# Nanobody substitutions at the surface of ribosomal protein uS19

The surface covered by this nanobody lay on small ribosomal subunit protein uS19 from Latilactobacillus sakei subsp. sakei. It comprised a helix bearing both aliphatic and polar side chains, a short helical turn, and neighbouring loops that contributed phenylalanines.

Target sequence: MSRSLKKGPFADAHLLNKIEAQADSEKKQVIKTWSRRSTIFPSFIGYTIAVYDGRKHVPVFISDDMVGHKLGEFVPTRTFHGHGNDDKKTKAR

Starting nanobody: QLQLVESGGGLVQAGGSMRLSCAASRNIIYVRMGWHRQAPGKQRELVAKIIIVRINYADSVKGRFTISRDNTKNTVYLQMNSLKVEDTAVYYCAAFDYETARNYWGQGTQVTVSS

A model of the two together, with the target as the first chain:
């Protein structure tokens, strides 16, 4: 049972169900999801998945170079910071 | 690679029951498993499919057929009840692996329903 301690890539059931519902459709509609933690599988290539960033769903077109990454990696989280120092680069490092 | 082995087909009288099994060579957690059938002179048609929590049936078999799976045995079942002569066909196990975007098919098993 040693492999039971290492899980393979994760994909949320609700995301897979939405992809499956469109698998036979001629026109793919944008799929909304909150699942930032889902891994991008090869079967997702060609879909546009709108991923929640904390405020709205941001559409992301899935290409083959994104496979293996998590959806949230392509949609930075959005929170209101009130005030912040946005000048982070003063010298090259 | 995913290999599929069907079993359970044969001859059955109309009104009878039969269970088909499809054993997969590895885990099927992110694999859409399904059954298709092809009657003589007809196109292959979907009978039932299952992925995670989603199950779909063709209208012609709803209420009579039940698809289920046992992930610990990597096996999918098709329980066929109230069989009719028009259910006579070769039944194929089919898989679509979401992790690889690849399709796989079994060799088929004959189901013959006699009146």
């Amino acid at each position: 049972m040693s492999r039971s301690l290492k899980k393979g890539p994760f994909a949320d059931a609700h995301l897979l169900n939405k992809i499956e519902a469109q698998a036979d459709s001629e026109k793919k509609q944008v799929i909304k999801t909150w699942s930032r933690r889902s891994t991008i599988f090869p079967s997702f290539i060609g879909y546009t998945i709108a991923v929640y960033d904390g405020r709205k769903h941001v559409p992301v077109f899935i290409s083959d170079d994104m496979v293996g990454h998590k959806l949230g990696e392509f949609v930075p989280t959005r929170t209101f910071h009130g005030h912040g120092n946005d000048d982070k680069k003063t010298k090259a490092r | 690679q995913l290999q599929l082995v069907e079993s359970g087909g044969g001859l059955v009288q109309a009104g009878g029951s039969m269970r088909l099994s499809c054993a997969a060579s590895r885990n099927i957690i992110y694999v859409r498993m399904g059954w298709h059938r092809q009657a003589p002179g007809k196109q292959r048609e979907l009978v039932a499919k299952i992925i995670i929590v989603r199950i779909n049936y063709a209208d012609s078999v709803k209420g009579r057929f039940t698809i289920s799976r046992d992930n610990t045995k990597n096996t999918v079942y098709l329980q066929m009840n109230s069989l009719k002569v028009e259910d006579t066909a070769v039944y194929y196990c089919a898989a679509f692996d979401y992790e690889t975007a690849r399709n796989y098919w079994g060799q088929g098993t004959q189901v013959t329903v006699s009146s």

All structures and binding changes here were computed predictions, not measurements. Residues are numbered sequentially along each chain, without an antibody numbering scheme, and every substitution was made in the binder.

In the starting model, Tyr30 of CDR1 lay against target Phe10, Ala11, Leu16 and Phe41, while Tyr98 of CDR3 met target Leu16, Ile19 and Ser43. CDR2 ran along the helix, and binder Arg32 and Lys49 formed salt bridges with target Glu20. This was the first working design, meaning the best variant so far, on which each round was built and against which it was judged.

## Round 1: p.Glu99Ala

In the p.Glu99Ala variant, predicted binding was about as strong as in the working design. The CDR3 glutamate had rested against target Phe41, and alanine did the same, suggesting that the carboxylate added little. The substitution was not kept.

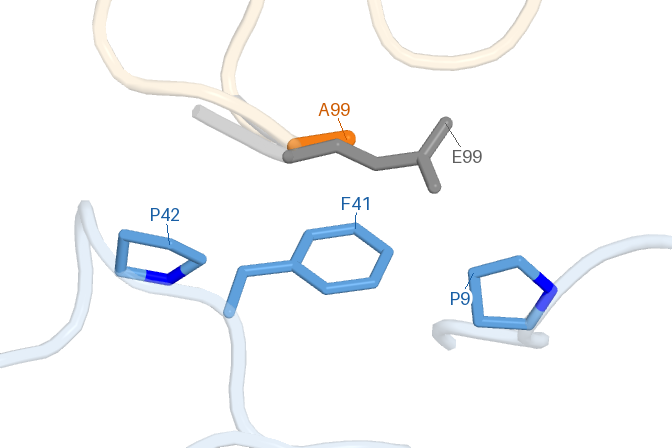
The p.Glu99Ala site with target Pro9, Phe41 and Pro42, showing the old side chain in gray, the new one in orange and target residues in blue. The close-ups each come from a single predicted structure, whose polar contacts are dashed; the description keeps to bonds found in a majority of the models.

## Round 2: p.Tyr98Gln

The binder received p.Tyr98Gln, and the predicted outcome was a decline in binding. Besides lying against target Leu16, Ile19 and Ser43, the tyrosine had hydrogen-bonded to Glu20 and, through its own backbone, to Ser43. The variant could not be placed reliably. Glutamine can form hydrogen bonds, but probably could not replace the ring's broad packing surface.

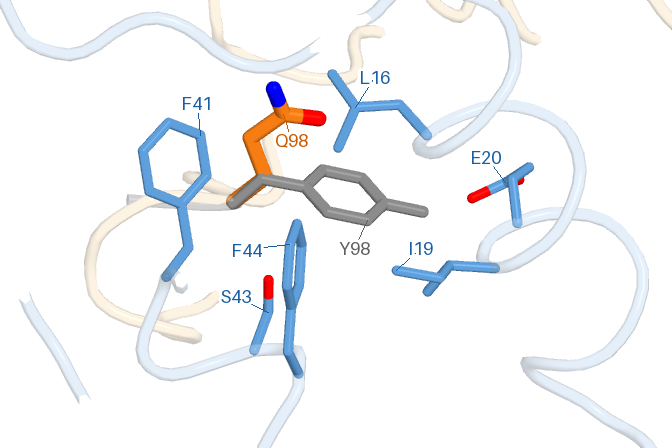
The p.Tyr98Gln variant laid onto the working design's pose, beside target Leu16, Ile19, Glu20 and Ser43.

## Round 3: p.Tyr98Phe, p.Glu99Ala and p.Thr100Lys

When p.Tyr98Phe, p.Glu99Ala and p.Thr100Lys were applied to CDR3, modelled binding went down. No dependable pose emerged. Phenylalanine retained the ring but lacked the hydroxyl for bonding to target Glu20, while lysine added a charge where threonine had grazed target Pro42. Since the alanine had been neutral alone, suspicion fell on the other two substitutions, which this round could not separate.

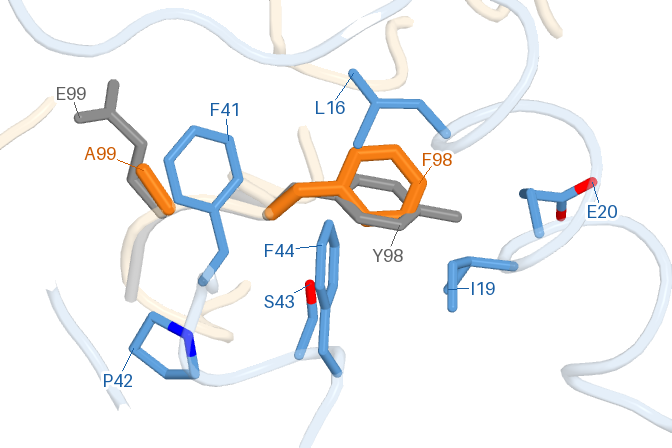
The p.Tyr98Phe and p.Glu99Ala sites with target Leu16, Glu20, Phe41 and Ser43.

## Round 4: p.Tyr30Thr

With p.Tyr30Thr, the predicted association was weaker than in the working design. This CDR1 tyrosine had spanned target Phe10, Ala11, Leu16 and Phe41 and hydrogen-bonded to the Ala11 backbone. Threonine also carries a hydroxyl but was presumably too short to cover that patch, although its own contacts remained uncertain.

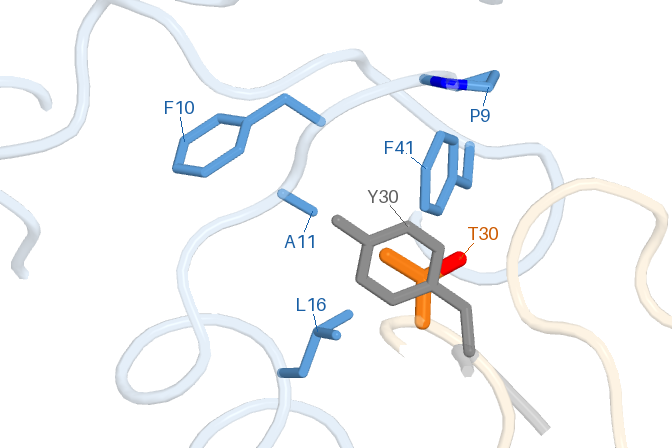
The p.Tyr30Thr substitution among target Phe10, Ala11, Leu16 and Phe41.

## Round 5: p.Tyr98Arg

The next substitution, p.Tyr98Arg, brought a decline in computed binding. Arginine could in principle pair with target Glu20, but the model gave no trustworthy arrangement to support that. A flexible, charged side chain was probably a poor replacement for a ring lying against target Leu16 and Ile19.

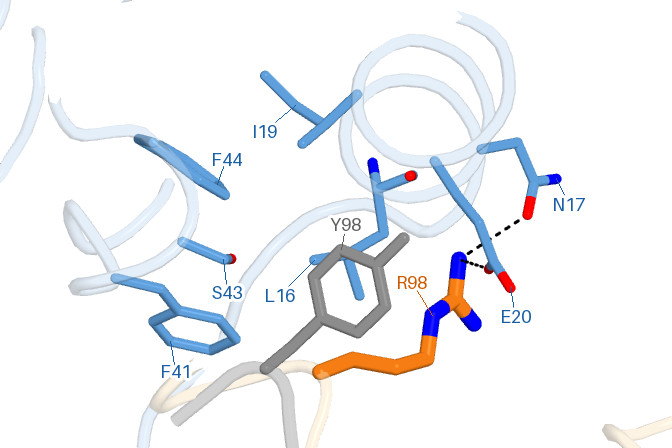
The p.Tyr98Arg substitution near target Leu16, Ile19, Glu20 and Ser43.

## Round 6: p.Lys49Arg and p.Tyr98Val

Applying p.Lys49Arg and p.Tyr98Val lowered predicted binding. The binder's placement became uncertain. Arginine preserved the charge with which Lys49 in CDR2 had engaged target Glu20, whereas valine gave up both ring and hydroxyl. The earlier results made the tyrosine's loss the likelier cause, without clearing the arginine.

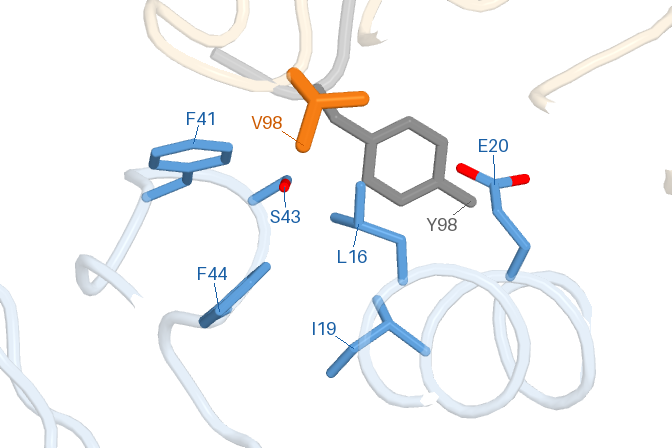
The p.Tyr98Val site with target Leu16, Ile19, Glu20 and Ser43.

## Round 7: p.Ile51Ala

The p.Ile51Ala variant was predicted to hold the target about as well as the working design. This CDR2 isoleucine had only brushed target Asn17 and Glu20. Alanine settled against Glu20, as did binder Tyr98, and binder Val53 met target Asn17. These added contacts brought no clear benefit, so the starting sequence remained the working design.

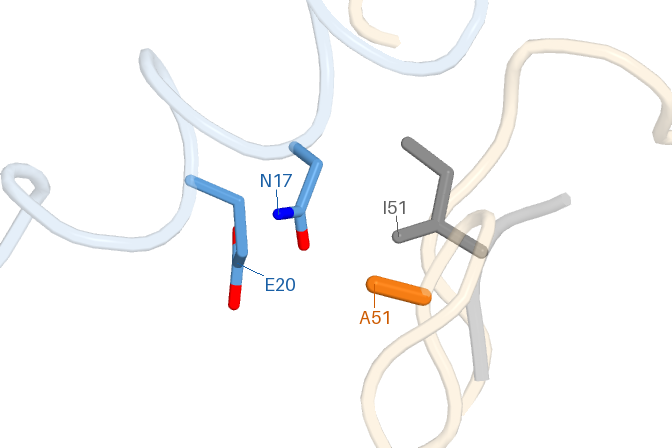
The p.Ile51Ala substitution beside target Asn17 and Glu20.

## Round 8: p.Arg54Tyr

CDR2 received p.Arg54Tyr, and the outcome was a large improvement in predicted binding. Arginine had leaned only on target Asn17. Tyrosine kept that contact, extended across target Ala13 and His14, and hydrogen-bonded to His14, while binder Ile51 came against target Leu16. A flat ring with a polar tip seemed to suit this partly polar helix face better than a flexible cation. The variant became the working design.

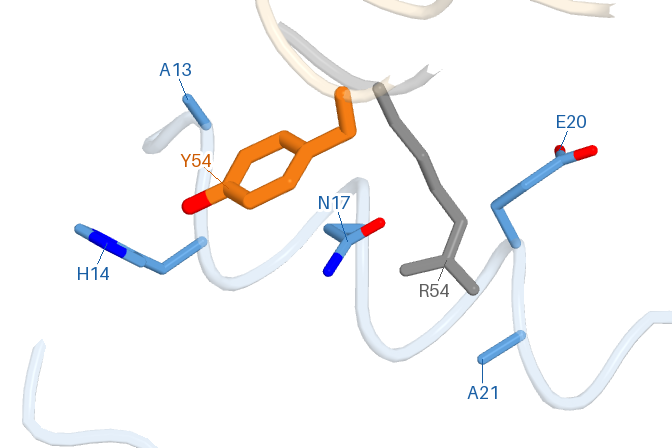
The p.Arg54Tyr substitution with target Ala13, His14 and Asn17.

## Round 9: p.Tyr98Met

When p.Tyr98Met was applied, expected binding fell sharply. The model found no convincing pose. Methionine is chemically compatible with target Leu16 and Ile19, so hydrophobicity alone appeared insufficient here. The tyrosine's rigid shape, its hydrogen bond to target Glu20, or both probably mattered.

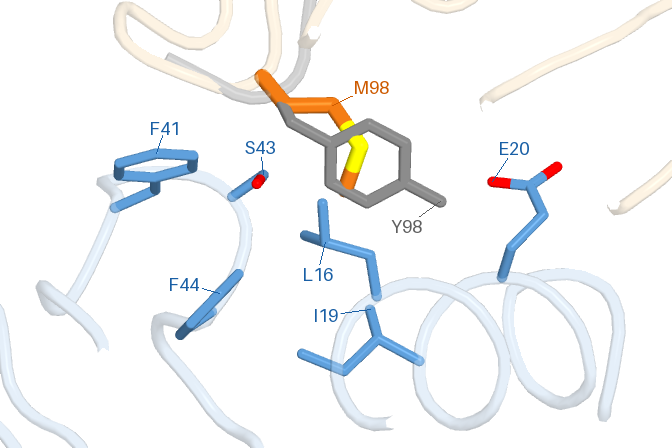
The p.Tyr98Met substitution near target Leu16, Ile19, Glu20 and Phe44.

## Round 10: p.Arg32Leu and p.Thr100Ser

With p.Arg32Leu and p.Thr100Ser, modelled binding was stronger than in the working design. Leucine in CDR1 gave up the salt bridge to target Glu20 but still lay against that residue, and serine, like threonine, only skimmed target Pro42. Binder Ile51 lost contact with Glu20. Meanwhile, binder Tyr98 gained packing against target Phe41, a hydrogen bond to the Leu16 backbone and a main-chain hydrogen bond with the Ser43 backbone.

The arginine's salt bridge thus looked dispensable, perhaps because binder Lys49 still supplied a countercharge. Neither substitution was tested alone, and both were carried forward.

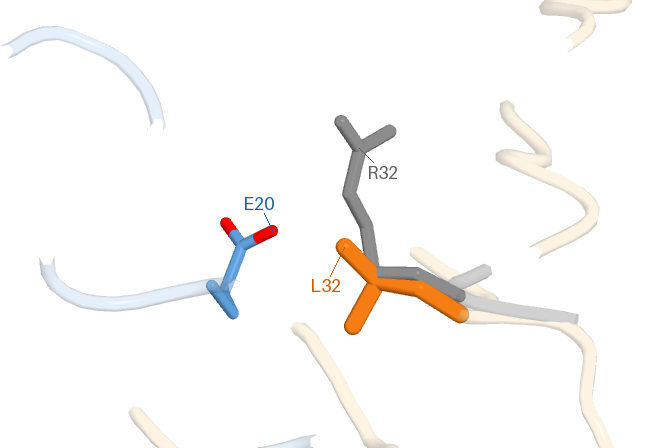
The p.Arg32Leu site beside target Glu20.

## Round 11: p.Tyr30Ile and p.Tyr54His

Introducing p.Tyr30Ile and p.Tyr54His produced a steep decline in predicted binding. The new contacts could not be assigned. Isoleucine had no hydroxyl to offer the target's Ala11 backbone, and histidine put a smaller ring where tyrosine had covered target Ala13, His14 and Asn17. Either could have contributed.

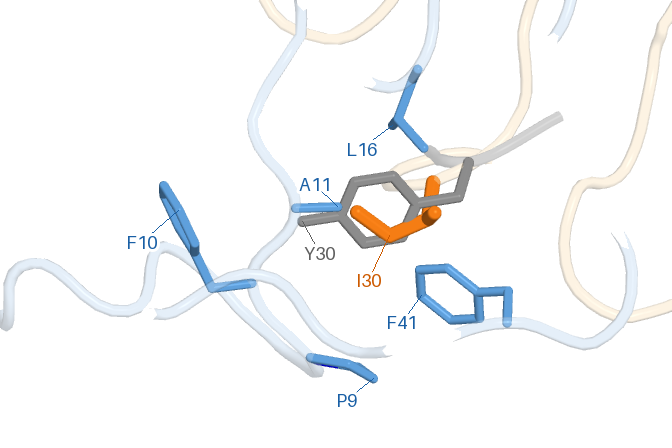
The p.Tyr30Ile site among target Phe10, Ala11, Leu16 and Phe41.

## Round 12: p.Leu32Arg and p.Tyr54Asn

Once p.Leu32Arg and p.Tyr54Asn were applied, computed binding went down. Arginine restored the salt bridge to target Glu20, and asparagine hydrogen-bonded to target Asn17, but the ring's packing along the helix disappeared. Binder Tyr98 also lost its contact with target Phe41 and its bond to the Leu16 backbone, while the CDR2 isoleucines shifted their contacts. The new polar interactions apparently did not repay these losses.

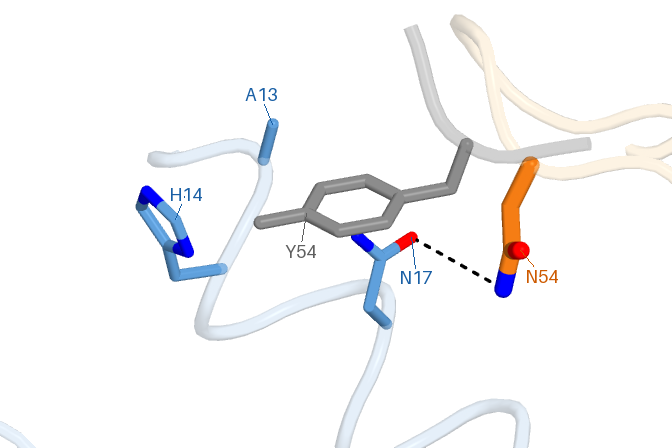
The p.Tyr54Asn site with target Ala13, His14 and Asn17.

## Round 13: p.Tyr30Glu, p.Leu32Ser and p.Phe96His

In the variant combining p.Tyr30Glu, p.Leu32Ser and p.Phe96His, predicted binding was far weaker than in the working design. No reliable complex emerged. Each substitution made a packing residue more polar: Tyr30 at the target's hydrophobic patch, Leu32 against target Glu20, and Phe96 of CDR3 against target Ser43. A carboxylate on that patch would plausibly be costly, but its effect was not isolated.

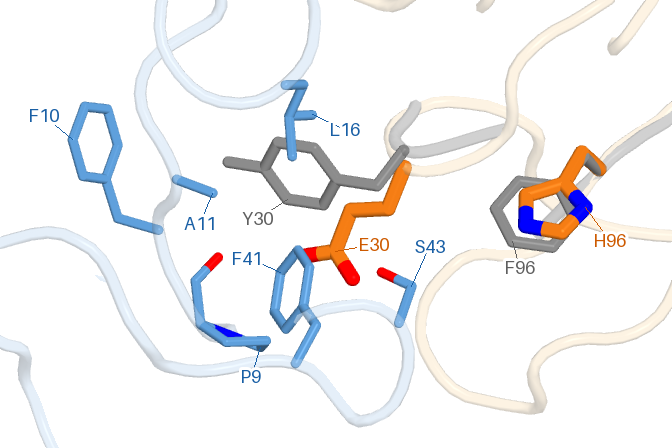
The p.Tyr30Glu and p.Phe96His sites, with the variant laid onto the working design's pose, near target Phe10, Leu16, Phe41 and Ser43.

## Round 14: p.Lys49Glu, p.Ile52Tyr and p.Tyr98Val

The binder took p.Lys49Glu, p.Ile52Tyr and p.Tyr98Val, and the outcome was a large decline in modelled binding. With the pose unresolved, chemistry suggested several causes. Glutamate put a like charge where lysine had paired with target Glu20, tyrosine added bulk near target Ala13, and valine again removed the CDR3 ring from target Leu16 and Ile19.

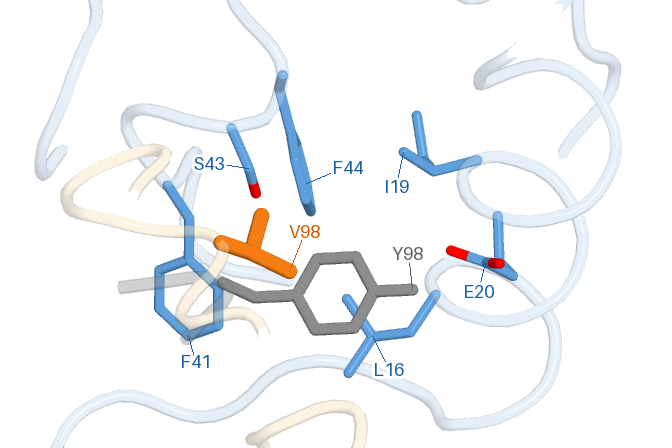
The p.Tyr98Val site, with the variant laid onto the working design's pose, beside target Leu16, Ile19, Phe41 and Ser43.

## Round 15: p.Tyr30Trp and p.Ile52Val

With p.Tyr30Trp and p.Ile52Val applied, predicted binding dropped steeply. Although both substitutions were conservative, the binder could not be positioned with confidence. Tryptophan may have been unable to reproduce the tyrosine's fit and its bond to the target's Ala11 backbone, while valine trimmed the side chain touching target Ala13. Their shares of the loss remained unknown.

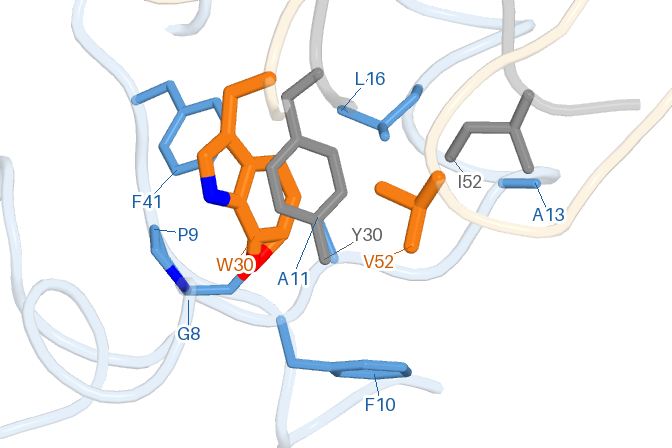
The p.Tyr30Trp and p.Ile52Val sites with target Phe10, Ala11, Ala13, Leu16 and Phe41.

## Round 16: p.Ile52Trp

The p.Ile52Trp variant was expected to bind far more weakly than the working design. Isoleucine had sat against target Ala13, whose small side chain lets a partner approach the helix closely. An indole was probably too bulky there, though no reliable pose was available to show a clash.

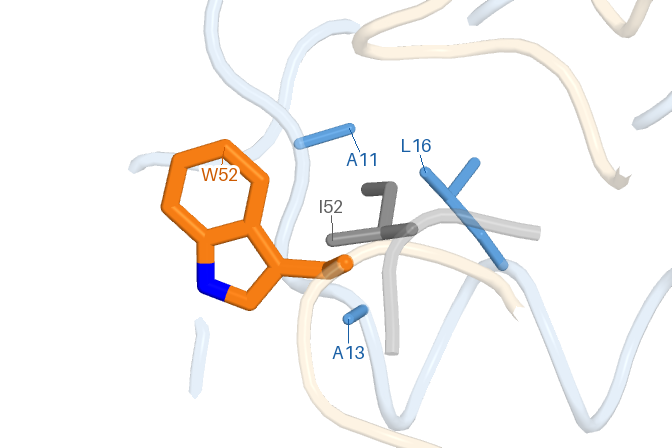
The p.Ile52Trp substitution near target Ala11, Ala13 and Leu16.

## Round 17: p.Ile52Asn

At the same position, p.Ile52Asn gave a large decline in predicted binding. The pose was again uncertain. Excess bulk could hardly explain this result, so the contact with target Ala13 perhaps depended on isoleucine's nonpolar surface or its branching at the beta carbon.

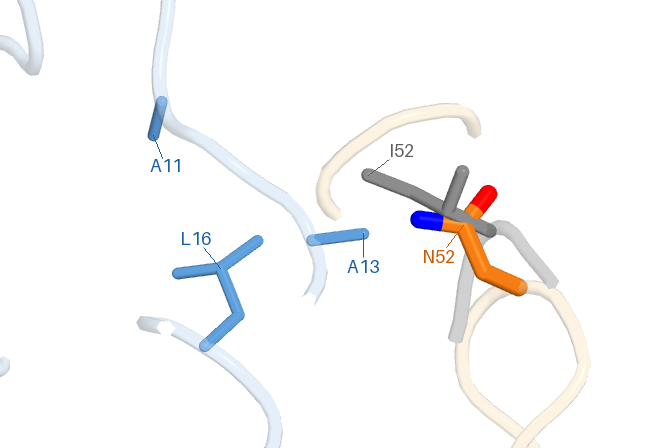
The p.Ile52Asn substitution beside target Ala11, Ala13 and Leu16.

## Round 18: p.Ile52Thr, p.Glu99Ala and p.Ser100Thr

When p.Ile52Thr, p.Glu99Ala and p.Ser100Thr were applied, computed binding went up. Binder Thr52 stayed against target Ala13 and added a hydrogen bond to Asn17. Binder Ala99 still met target Phe41, and Thr100 hardly reached target Pro42. Elsewhere in the binder, Lys49 gained a salt bridge to target Asp24 and Ile51 regained target Glu20. Tyr54 left target Ala13 and His14 and bonded to Asn17 through its own backbone, while Tyr98 lost its bond to the target's Leu16 backbone.

Unlike asparagine, threonine retains a beta branch and a methyl group, which may explain why it was accommodated. The gain nevertheless belonged to the combination, and all three substitutions were kept.

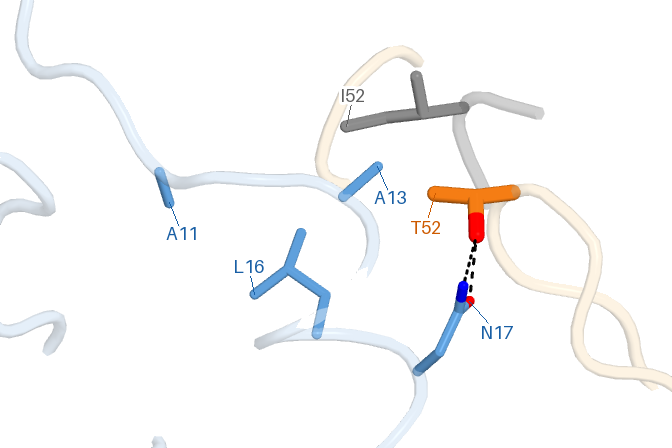
The p.Ile52Thr site with target Ala11, Ala13, Leu16 and Asn17.

## The resulting design and what the target favored

The round 18 variant was the best overall, with a confidently modelled interface and far better predicted binding than the start. It differed from the starting sequence by p.Arg32Leu, p.Ile52Thr, p.Arg54Tyr and p.Glu99Ala.

Final nanobody: QLQLVESGGGLVQAGGSMRLSCAASRNIIYVLMGWHRQAPGKQRELVAKIITVYINYADSVKGRFTISRDNTKNTVYLQMNSLKVEDTAVYYCAAFDYATARNYWGQGTQVTVSS

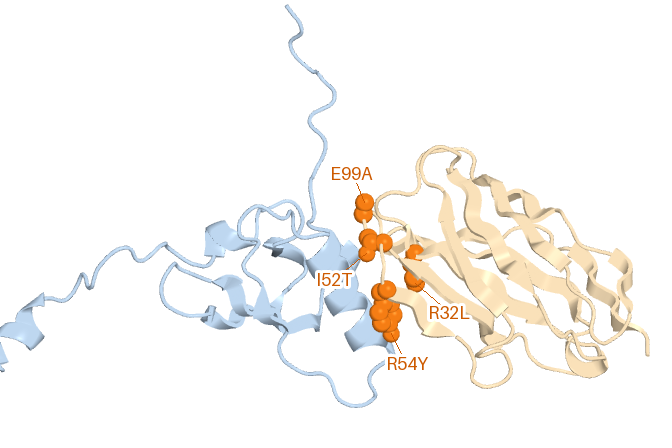
The whole final complex, with the target in pale blue, the binder in pale orange and side chains that differ from the start as orange spheres.

The predictions favored an interface carried by tyrosines that combined packing with hydrogen bonding. Binder Tyr30 covered target Phe10, Ala11, Leu16 and Phe41 and bonded to the Ala11 backbone. Binder Tyr98 lay against target Leu16, Ile19, Ser43 and Phe44 and bonded to Glu20. Every variant replacing either ranked lower, although aromatic replacements were tried only alongside other substitutions. At binder position 54, tyrosine was strongly preferred to arginine, and it ended up along target Asn17, Glu20, Ala21 and Asp24, hydrogen-bonding to Asp24 as binder Asn56 also did.

Around these rings, the favored binder had lysine at 49 to pair with target Glu20 and Asp24, leucine at 32 against Glu20, and a compact, beta-branched residue at 52 against target Ala13. Its Phe96 and Ala101 covered the target's short helical turn, and positions 51 and 99 tolerated alanine. The predictions argued against removing the tyrosines, placing tryptophan or asparagine at 52 and, less directly, reversing the charge at 49 or trading broad packing for isolated polar contacts.